Side-chain replacements in a minibinder for a MarR family regulator

The starting design is a 67-residue minibinder with three helices, modelled against a MarR family DNA-binding transcriptional regulator from the Terrabacteria group. All structures and binding outcomes here come from computation, and none has been measured.

Target sequence: MKDIINMDEIKAIDEIYHEIVFASQRGDIGIFTDKLKGVTTIEISILEIIHKNPDIILREIVNILGIPNSTLTNAINRLEKRNLVNRTISKRDKRSFGLELTQEGKLAQKEHKNGEKLLWQKLLNPLEKEERTVFLRCLRKIANNLKETNPKASY

Starting binder: MTPEQLRIFREGERILRFLLAGDESVTDEETEAIIDAMWQAPYPGPFFHLVLALVQAAFRKRKERRQ

The two are predicted to dock like this:
């Protein structure tokens, strides 16, 4: 018999998802220190990309984020003004700008990752070990299905 | 989230639903505006970023179908 997701299940997941979103945004689990307070979504994404991809060039970031060149350039200018990122001459292509994190940028990225780790620890803490295993298995199935329909979303 | 971040988040979710349904009453211009608004908003956490990524992916898929 084919199992069909009913509307009560859809309503329940929507309600529970929003409860989680709002509760996670209110907690003392700070995602940022004062140094990162007010940083935009594009700025934090750029810091993460540079961290994961040494020697990345601007064109590659544009492709990953799917944003206009001017949007990226403006965000990088703000990150430079905050002393989180430096422009370099790329070691792979000396005619292209590369990007690197400053020491402050490395510290900021480490604090960002630690804040997200603490958030997930808080979210998973009430689950028993077997429940966490099942949860991860379910999330993997969802992620794999989304990757199959949109290969570029896996950055 | 501030009230403005919440408004942007909810609008991203609304546009995502229209894109996934293939409902073209959400225009490309509206979708581009919310994508930019979500990128430029102060970062409130990973769920906000997740919705943004899904909107971008769904929008890209819509544009590919037109080609």
């Amino acid at each position: 018999m084919k199992d069909i997701i009913n509307m009560d299940e859809i309503k329940a997941i929507d309600e529970i998802y929003h409860e989680i979103v709002f509760a996670s945004q209110r907690g003392d689990i700070g995602i940022f220190t004062d140094k990162l307070k007010g940083v935009t979504t594009i700025e934090i994404s750029i810091l993460e990309i540079i961290h994961k991809n040494p020697d990345i060039i601007l064109r590659e970031i544009v492709n990953i984020l799917g944003i206009p060149n001017s949007t990226l350039t403006n965000a990088i200018n703000r990150l430079e003004k905050r002393n989180l990122v430096n422009r370099t001459i790329s070691k792979r292509d000396k005619r292209s700008f590369g990007l690197e994190l400053t020491q402050e940028g490395k510290l900021a990225q480490k604090e960002h990752k630690n804040g997200e780790k603490l958030l997930w620890q808080k979210l998973l803490n009430p689950l028993e070990k077997e429940e966490r295993t099942v949860f991860l298995r379910c999330l993997r199935k969802i992620a794999n299905n989304l990757k199959e329909t949109n290969p570029k979303a896996s950055y | 989230m501030t009230p403005e971040q919440l408004r942007i988040f909810r609008e991203g979710e609304r546009i995502l639903r229209f894109l996934l349904a293939g409902d073209e009453s959400v225009t490309d211009e509206e979708t581009e505006a919310i994508i930019d608004a979500m990128w430029q908003a102060p970062y409130p956490g990973p769920f906000f970023h997740l919705v943004l990524a899904l909107v971008q992916a769904a929008f890209r898929k819509r544009k590919e179908r037109r080609q």

The binder's first helix lies against target Y17, H18, V21 and F22. The end of its second helix and the following loop run along target residues 38 to 44, and its third helix reaches target I20, S45 and L119. Each trial is compared with the parent sequence, the best design up to that point.

Q: Binder P42, in the loop, rests on target G38. What does P to A at position 42 do?

A: Predicted affinity is higher, and A42 is carried forward. Alanine only grazes target G38, V39 and T40, so contacts do not explain the gain. Removing the proline ring may let the loop settle more comfortably.

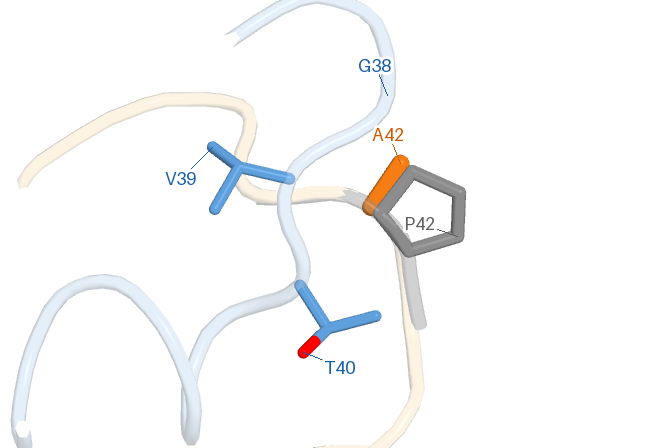
P to A at binder position 42 beside target G38, V39 and T40, with old side chains gray, new ones orange and target residues blue. Only one of the repeated predictions is pictured each time, with dashes for its possible hydrogen bonds; only those that persist from model to model count as bonds in the text.

Q: Binder F9, in the first helix, lies against target V21 and F22. What about F to Y at position 9?

A: This is a predicted loss. Tyrosine keeps V21 and hydrogen-bonds to target Y17 but leaves F22, while binder R10 loses its bond to target H18. The hydroxyl may suit this largely nonpolar patch poorly.

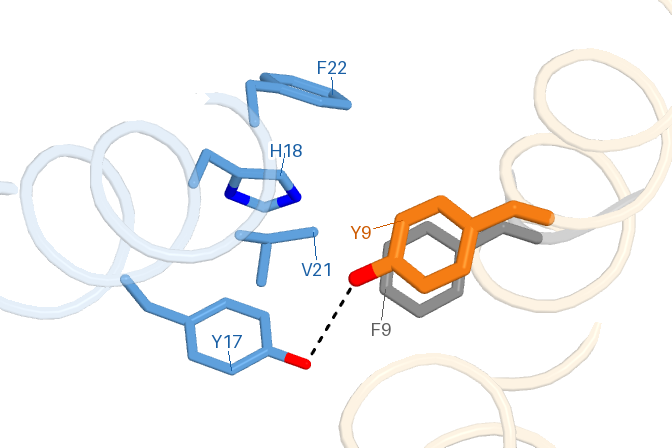
F to Y at position 9, with target Y17, H18, V21 and F22.

Q: Binder E13 hydrogen-bonds to target H18, Q40 does so to target R78, and E64 has no lasting contact. What follows from E to Y at position 13, Q to N at 40 and E to K at 64?

A: The variant comes out far behind in the prediction and cannot be placed reliably on the target. Both hydrogen bonds may be disrupted, but this trial cannot separate the replacements.

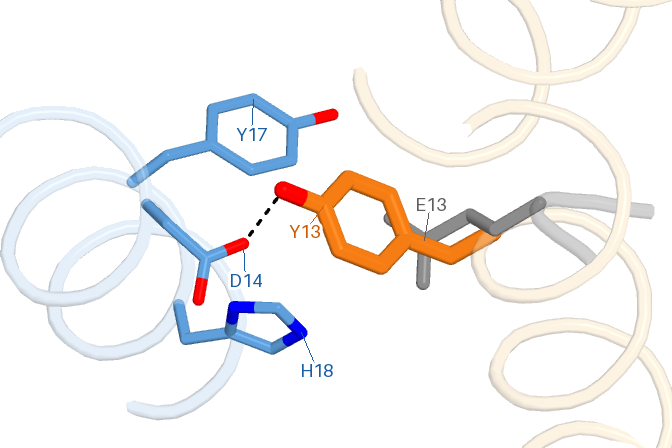
E to Y at position 13, with target D14, Y17 and H18.

Q: Binder H49, in the third helix, sits against target T41. How does H to R at position 49 fare?

A: It brings a predicted gain, and R49 joins the parent sequence. Arginine keeps T41, hydrogen-bonds to target S45 and forms salt bridges with target E48 and E116. Its length and positive charge probably let it use an acidic patch that histidine could not.

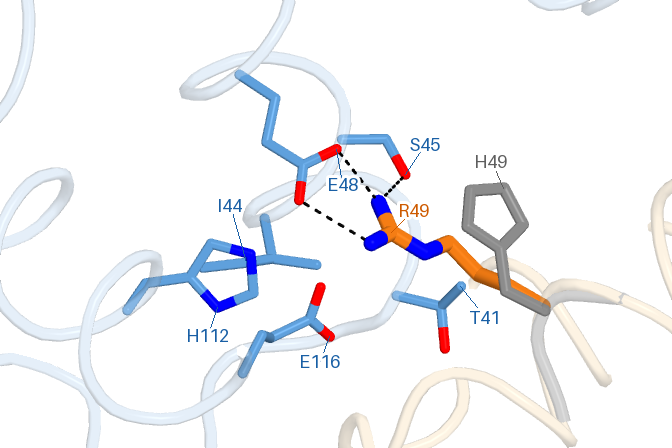
H to R at position 49, with target T41, S45, E48 and E116.

Q: Binder R10 hydrogen-bonds to target H18, P44 brushes target Q25 and T41, and P46 rests on target L119. What happens with R to Q at position 10, P to E at 44 and P to N at 46?

A: Predicted affinity is much lower, and the placement becomes uncertain. Polar residues in place of the prolines might unsettle the turn into the third helix, though no single replacement can be blamed.

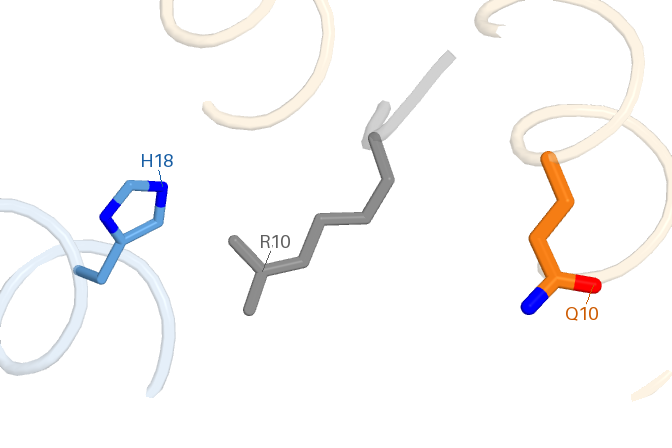
R to Q at position 10, overlaid on the parent's pose, near target H18.

Q: Binder W39, in the second helix, covers target T41, I42, L65 and I67, and its backbone bonds to those of T41 and I42. What of W to L at position 39?

A: The predicted loss is large. Leucine keeps the backbone bonds, but its side chain meets only I42, and binder R49 loses target S45. Leucine seems too small to span this hydrophobic surface.

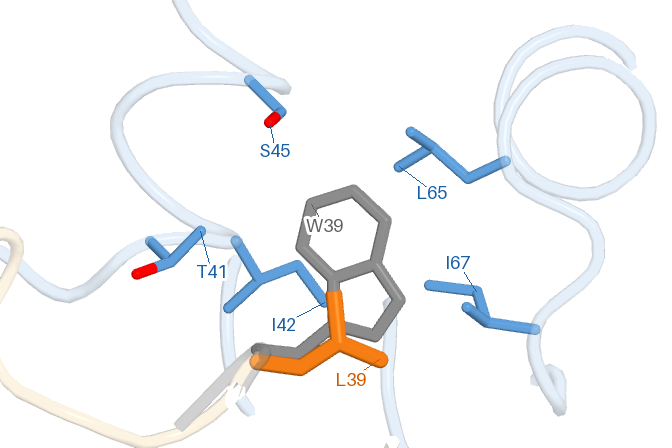
W to L at position 39, with target T41, I42, L65 and I67.

Q: Binder E13 lies against target H18 and hydrogen-bonds to it. What does E to Y at position 13 do alone?

A: It falls far behind in the prediction. Tyrosine leaves H18 for target D14, and binder R60 takes over from K61 in bonding to the target T149 backbone. Glutamate's pairing with H18 appears important, and this replacement could by itself account for the earlier loss that included it.

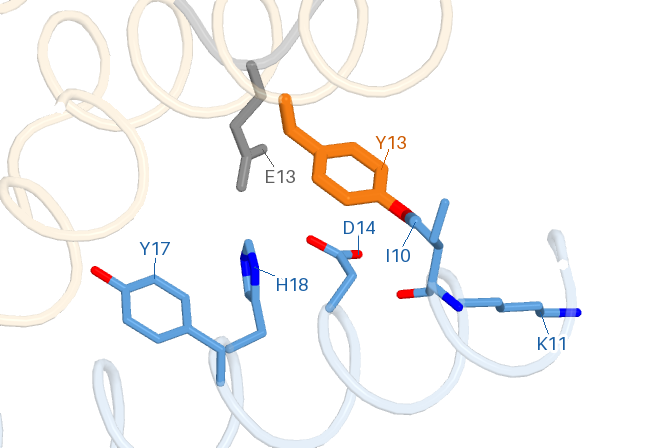
E to Y at position 13, with target D14, Y17 and H18.

Q: Binder R10 and E13 bond to target H18, and Q40 to target R78. How about R to V at position 10, E to T at 13 and Q to D at 40?

A: Predicted affinity is far lower. The new residues only skim target H18, D14 and T40, respectively, and the hydrogen bonds are gone. Shorter side chains probably cannot reach, even aspartate with a charge that would suit R78, but their individual shares are unknown.

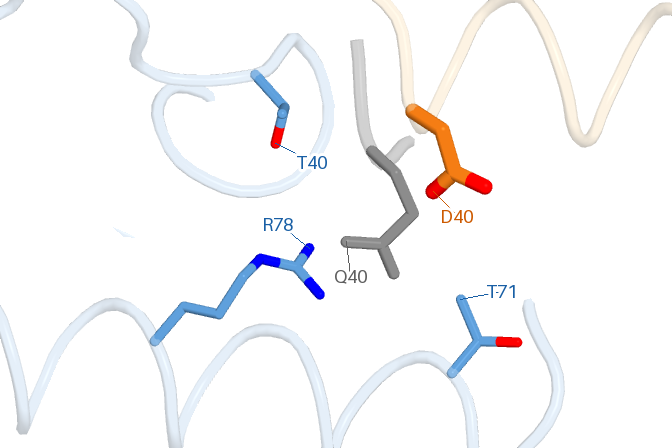
Q to D at position 40, with target T40, T71 and R78.

Q: Binder T2, ahead of the first helix, has no persistent target contact. What comes of T to S at position 2?

A: Predicted affinity is essentially unchanged, and T2 stays. Serine also makes no lasting contact, so the missing methyl group presumably matters little.

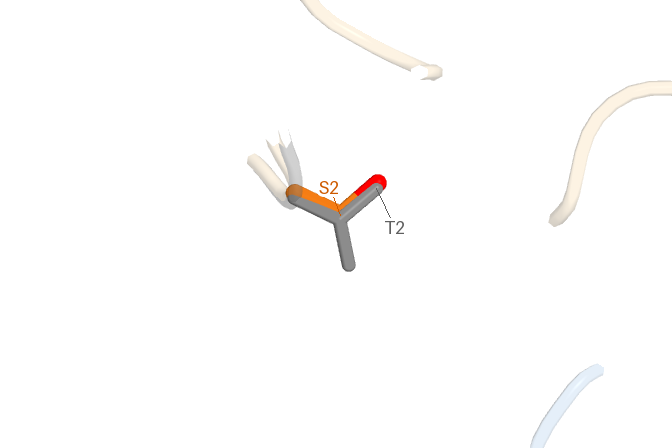
T to S at position 2, with no target residue close enough to draw.

Q: Binder W39 spans target T41, I42, L65 and I67. What does W to T at position 39 bring?

A: A large predicted loss follows, with no dependable model of the complex. Threonine is small and partly polar, and together with leucine it suggests that this site needs a broad nonpolar side chain.

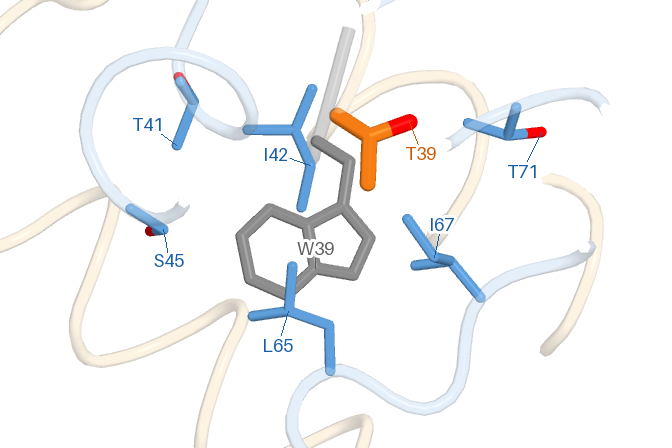
W to T at position 39, with target T41, I42, L65 and I67.

Q: In the parent sequence, binder L6 has no steady partner, R10 bonds to target H18, and P44 grazes target Q25 and T41. What about L to R at position 6, R to E at 10 and P to A at 44?

A: The variant comes out ahead in the prediction, and all three replacements are kept. R6 and E10 both lie against target F22, while A44 brushes Q25. Sitting a helical turn apart, their opposite charges may steady the first helix over F22, though credit belongs to the set. The gain comes despite losing R10's bond to H18 and binder K61's to target T149.

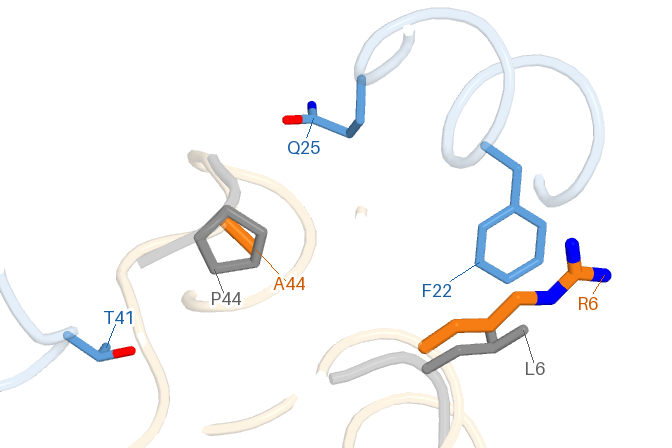
P to A at position 44 and L to R at position 6, with target F22, Q25 and T41.

Q: Binder Y43, in the loop, nestles against target V39, T41, I44 and H112 and hydrogen-bonds to E116. What happens with Y to H at position 43?

A: Predicted affinity is much lower. Histidine keeps a backbone bond to V39, but its ring retains only I44. It probably neither fills the site nor reaches E116.

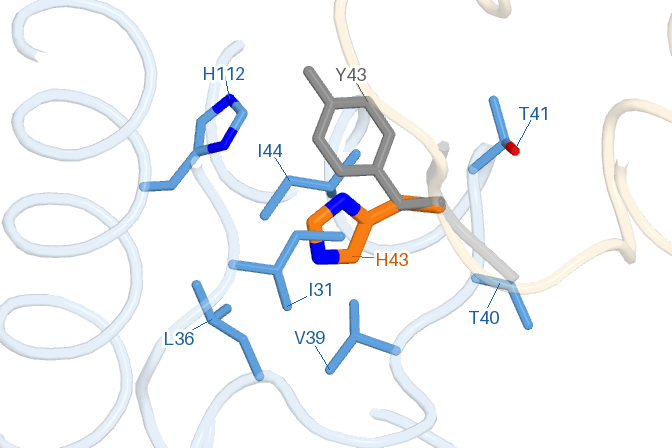
Y to H at position 43, with target V39, T41, I44 and H112.

Q: Binder L52, in the third helix, has only a glancing contact with target T41. How does L to F at position 52 fare?

A: It lands far behind in the prediction. Phenylalanine presses on T41, but binder R49 loses target T41 and S45, and Q40 loses target R78. The larger ring may crowd out more useful contacts.

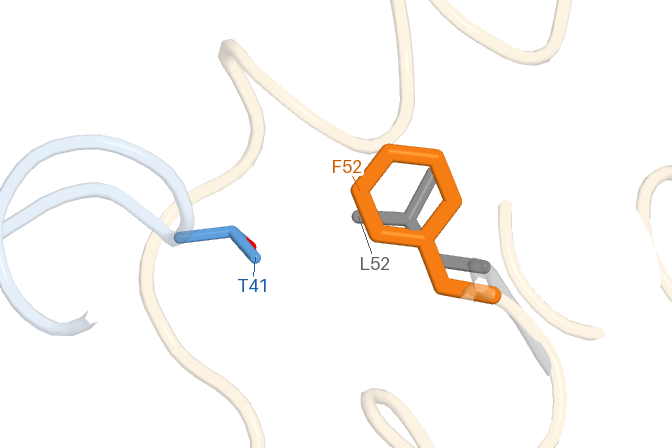
L to F at position 52, with target T41.

Q: Binder F47, in the third helix, lies on target I20, V21 and L123. What does F to Q at position 47 do?

A: The result is a large predicted loss. Glutamine finds no lasting partner, and binder R6 and F9 slip off target F22. New hydrogen bonds elsewhere apparently cannot make up for leaving a hydrophobic patch uncovered.

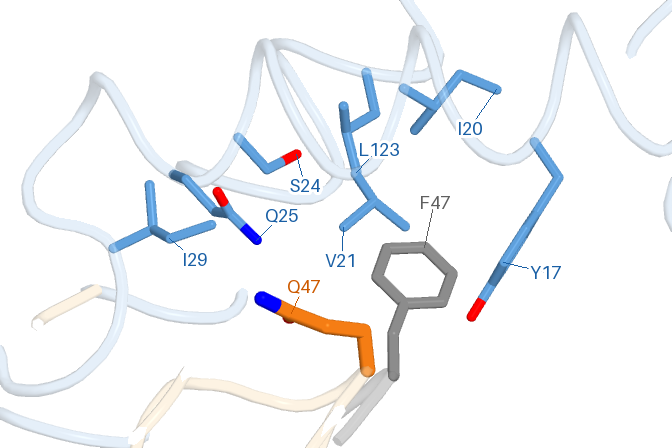
F to Q at position 47, with target I20, V21 and L123.

Q: Binder F9 meets target V21 and F22, Q40 bonds to target R78, and Q56 to the backbone of target L65 and G66. What follows from F to Y at position 9, Q to M at 40 and Q to H at 56?

A: Predicted affinity is far lower. Y9 keeps both contacts and bonds to target Y17, while M40 lies on I42 and H56 on G66, without the glutamines' hydrogen bonds. Tyrosine alone gave a smaller predicted loss in an earlier parent, so those missing bonds may contribute.

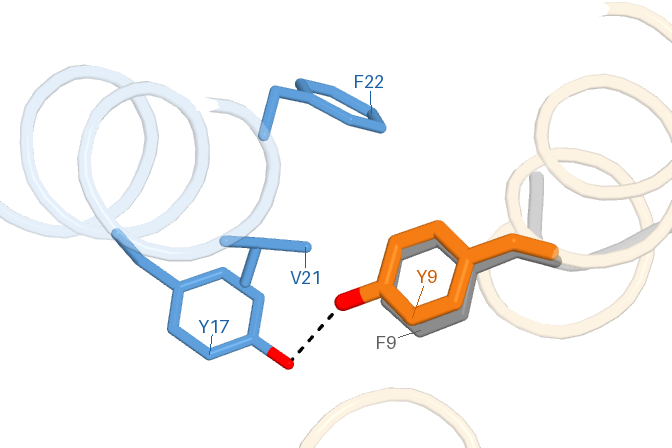
F to Y at position 9, with target Y17, V21 and F22.

Q: Binder M38, in the second helix, hydrogen-bonds through its backbone to target T41. What about M to K at position 38?

A: The variant comes out far behind in the prediction. Lysine hardly meets T41, binder W39 loses its backbone bond to that residue, and Q40 loses target R78. Methionine may support the binder's own fold, holding this stretch in position.

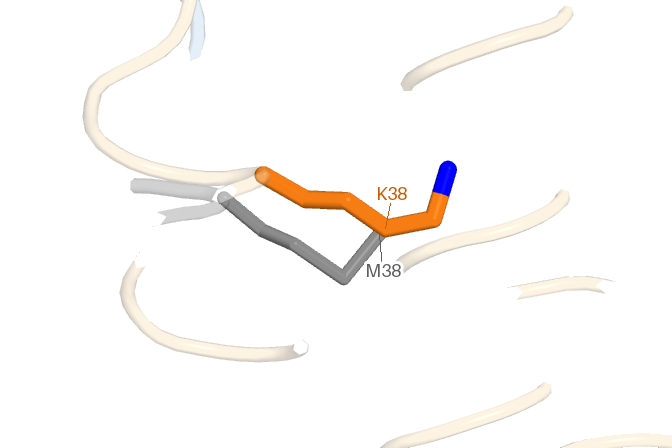
M to K at position 38, with no target residue close enough to draw.

The best design overall carries R6, E10, A42, A44 and R49. Its predicted affinity is much higher than the starting design's, and its interface is modelled with confidence.

Final binder: MTPEQRRIFEEGERILRFLLAGDESVTDEETEAIIDAMWQAAYAGPFFRLVLALVQAAFRKRKERRQ

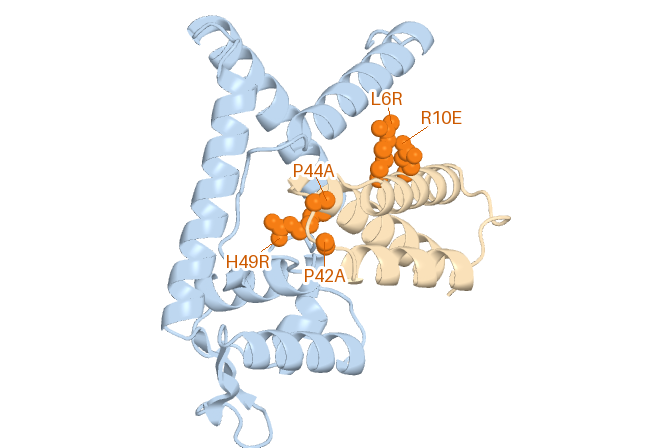
The final complex, with the target pale blue, the binder pale orange and side chains that differ from the start as orange spheres.

The predictions favor large aromatic side chains on this target's nonpolar patches: binder W39 over target I42, L65 and I67, F47 over I20, V21 and L123, and F9 over V21 and F22. Binder Y43 combines a ring against target I44 and H112 with a hydroxyl for E116. Polar partners appear to need reach, with binder R49 extending to target E48 and E116, and E13 to H18. Binder Q40 and Q56 look worth keeping, though neither was changed alone.

The predictions also favor M38, A42 and, as a set, R6, E10 and A44. They argue against smaller or more polar residues at the aromatic positions, tyrosine at 13, lysine at 38, and extra bulk at 52, where binder residues already converge on target T41.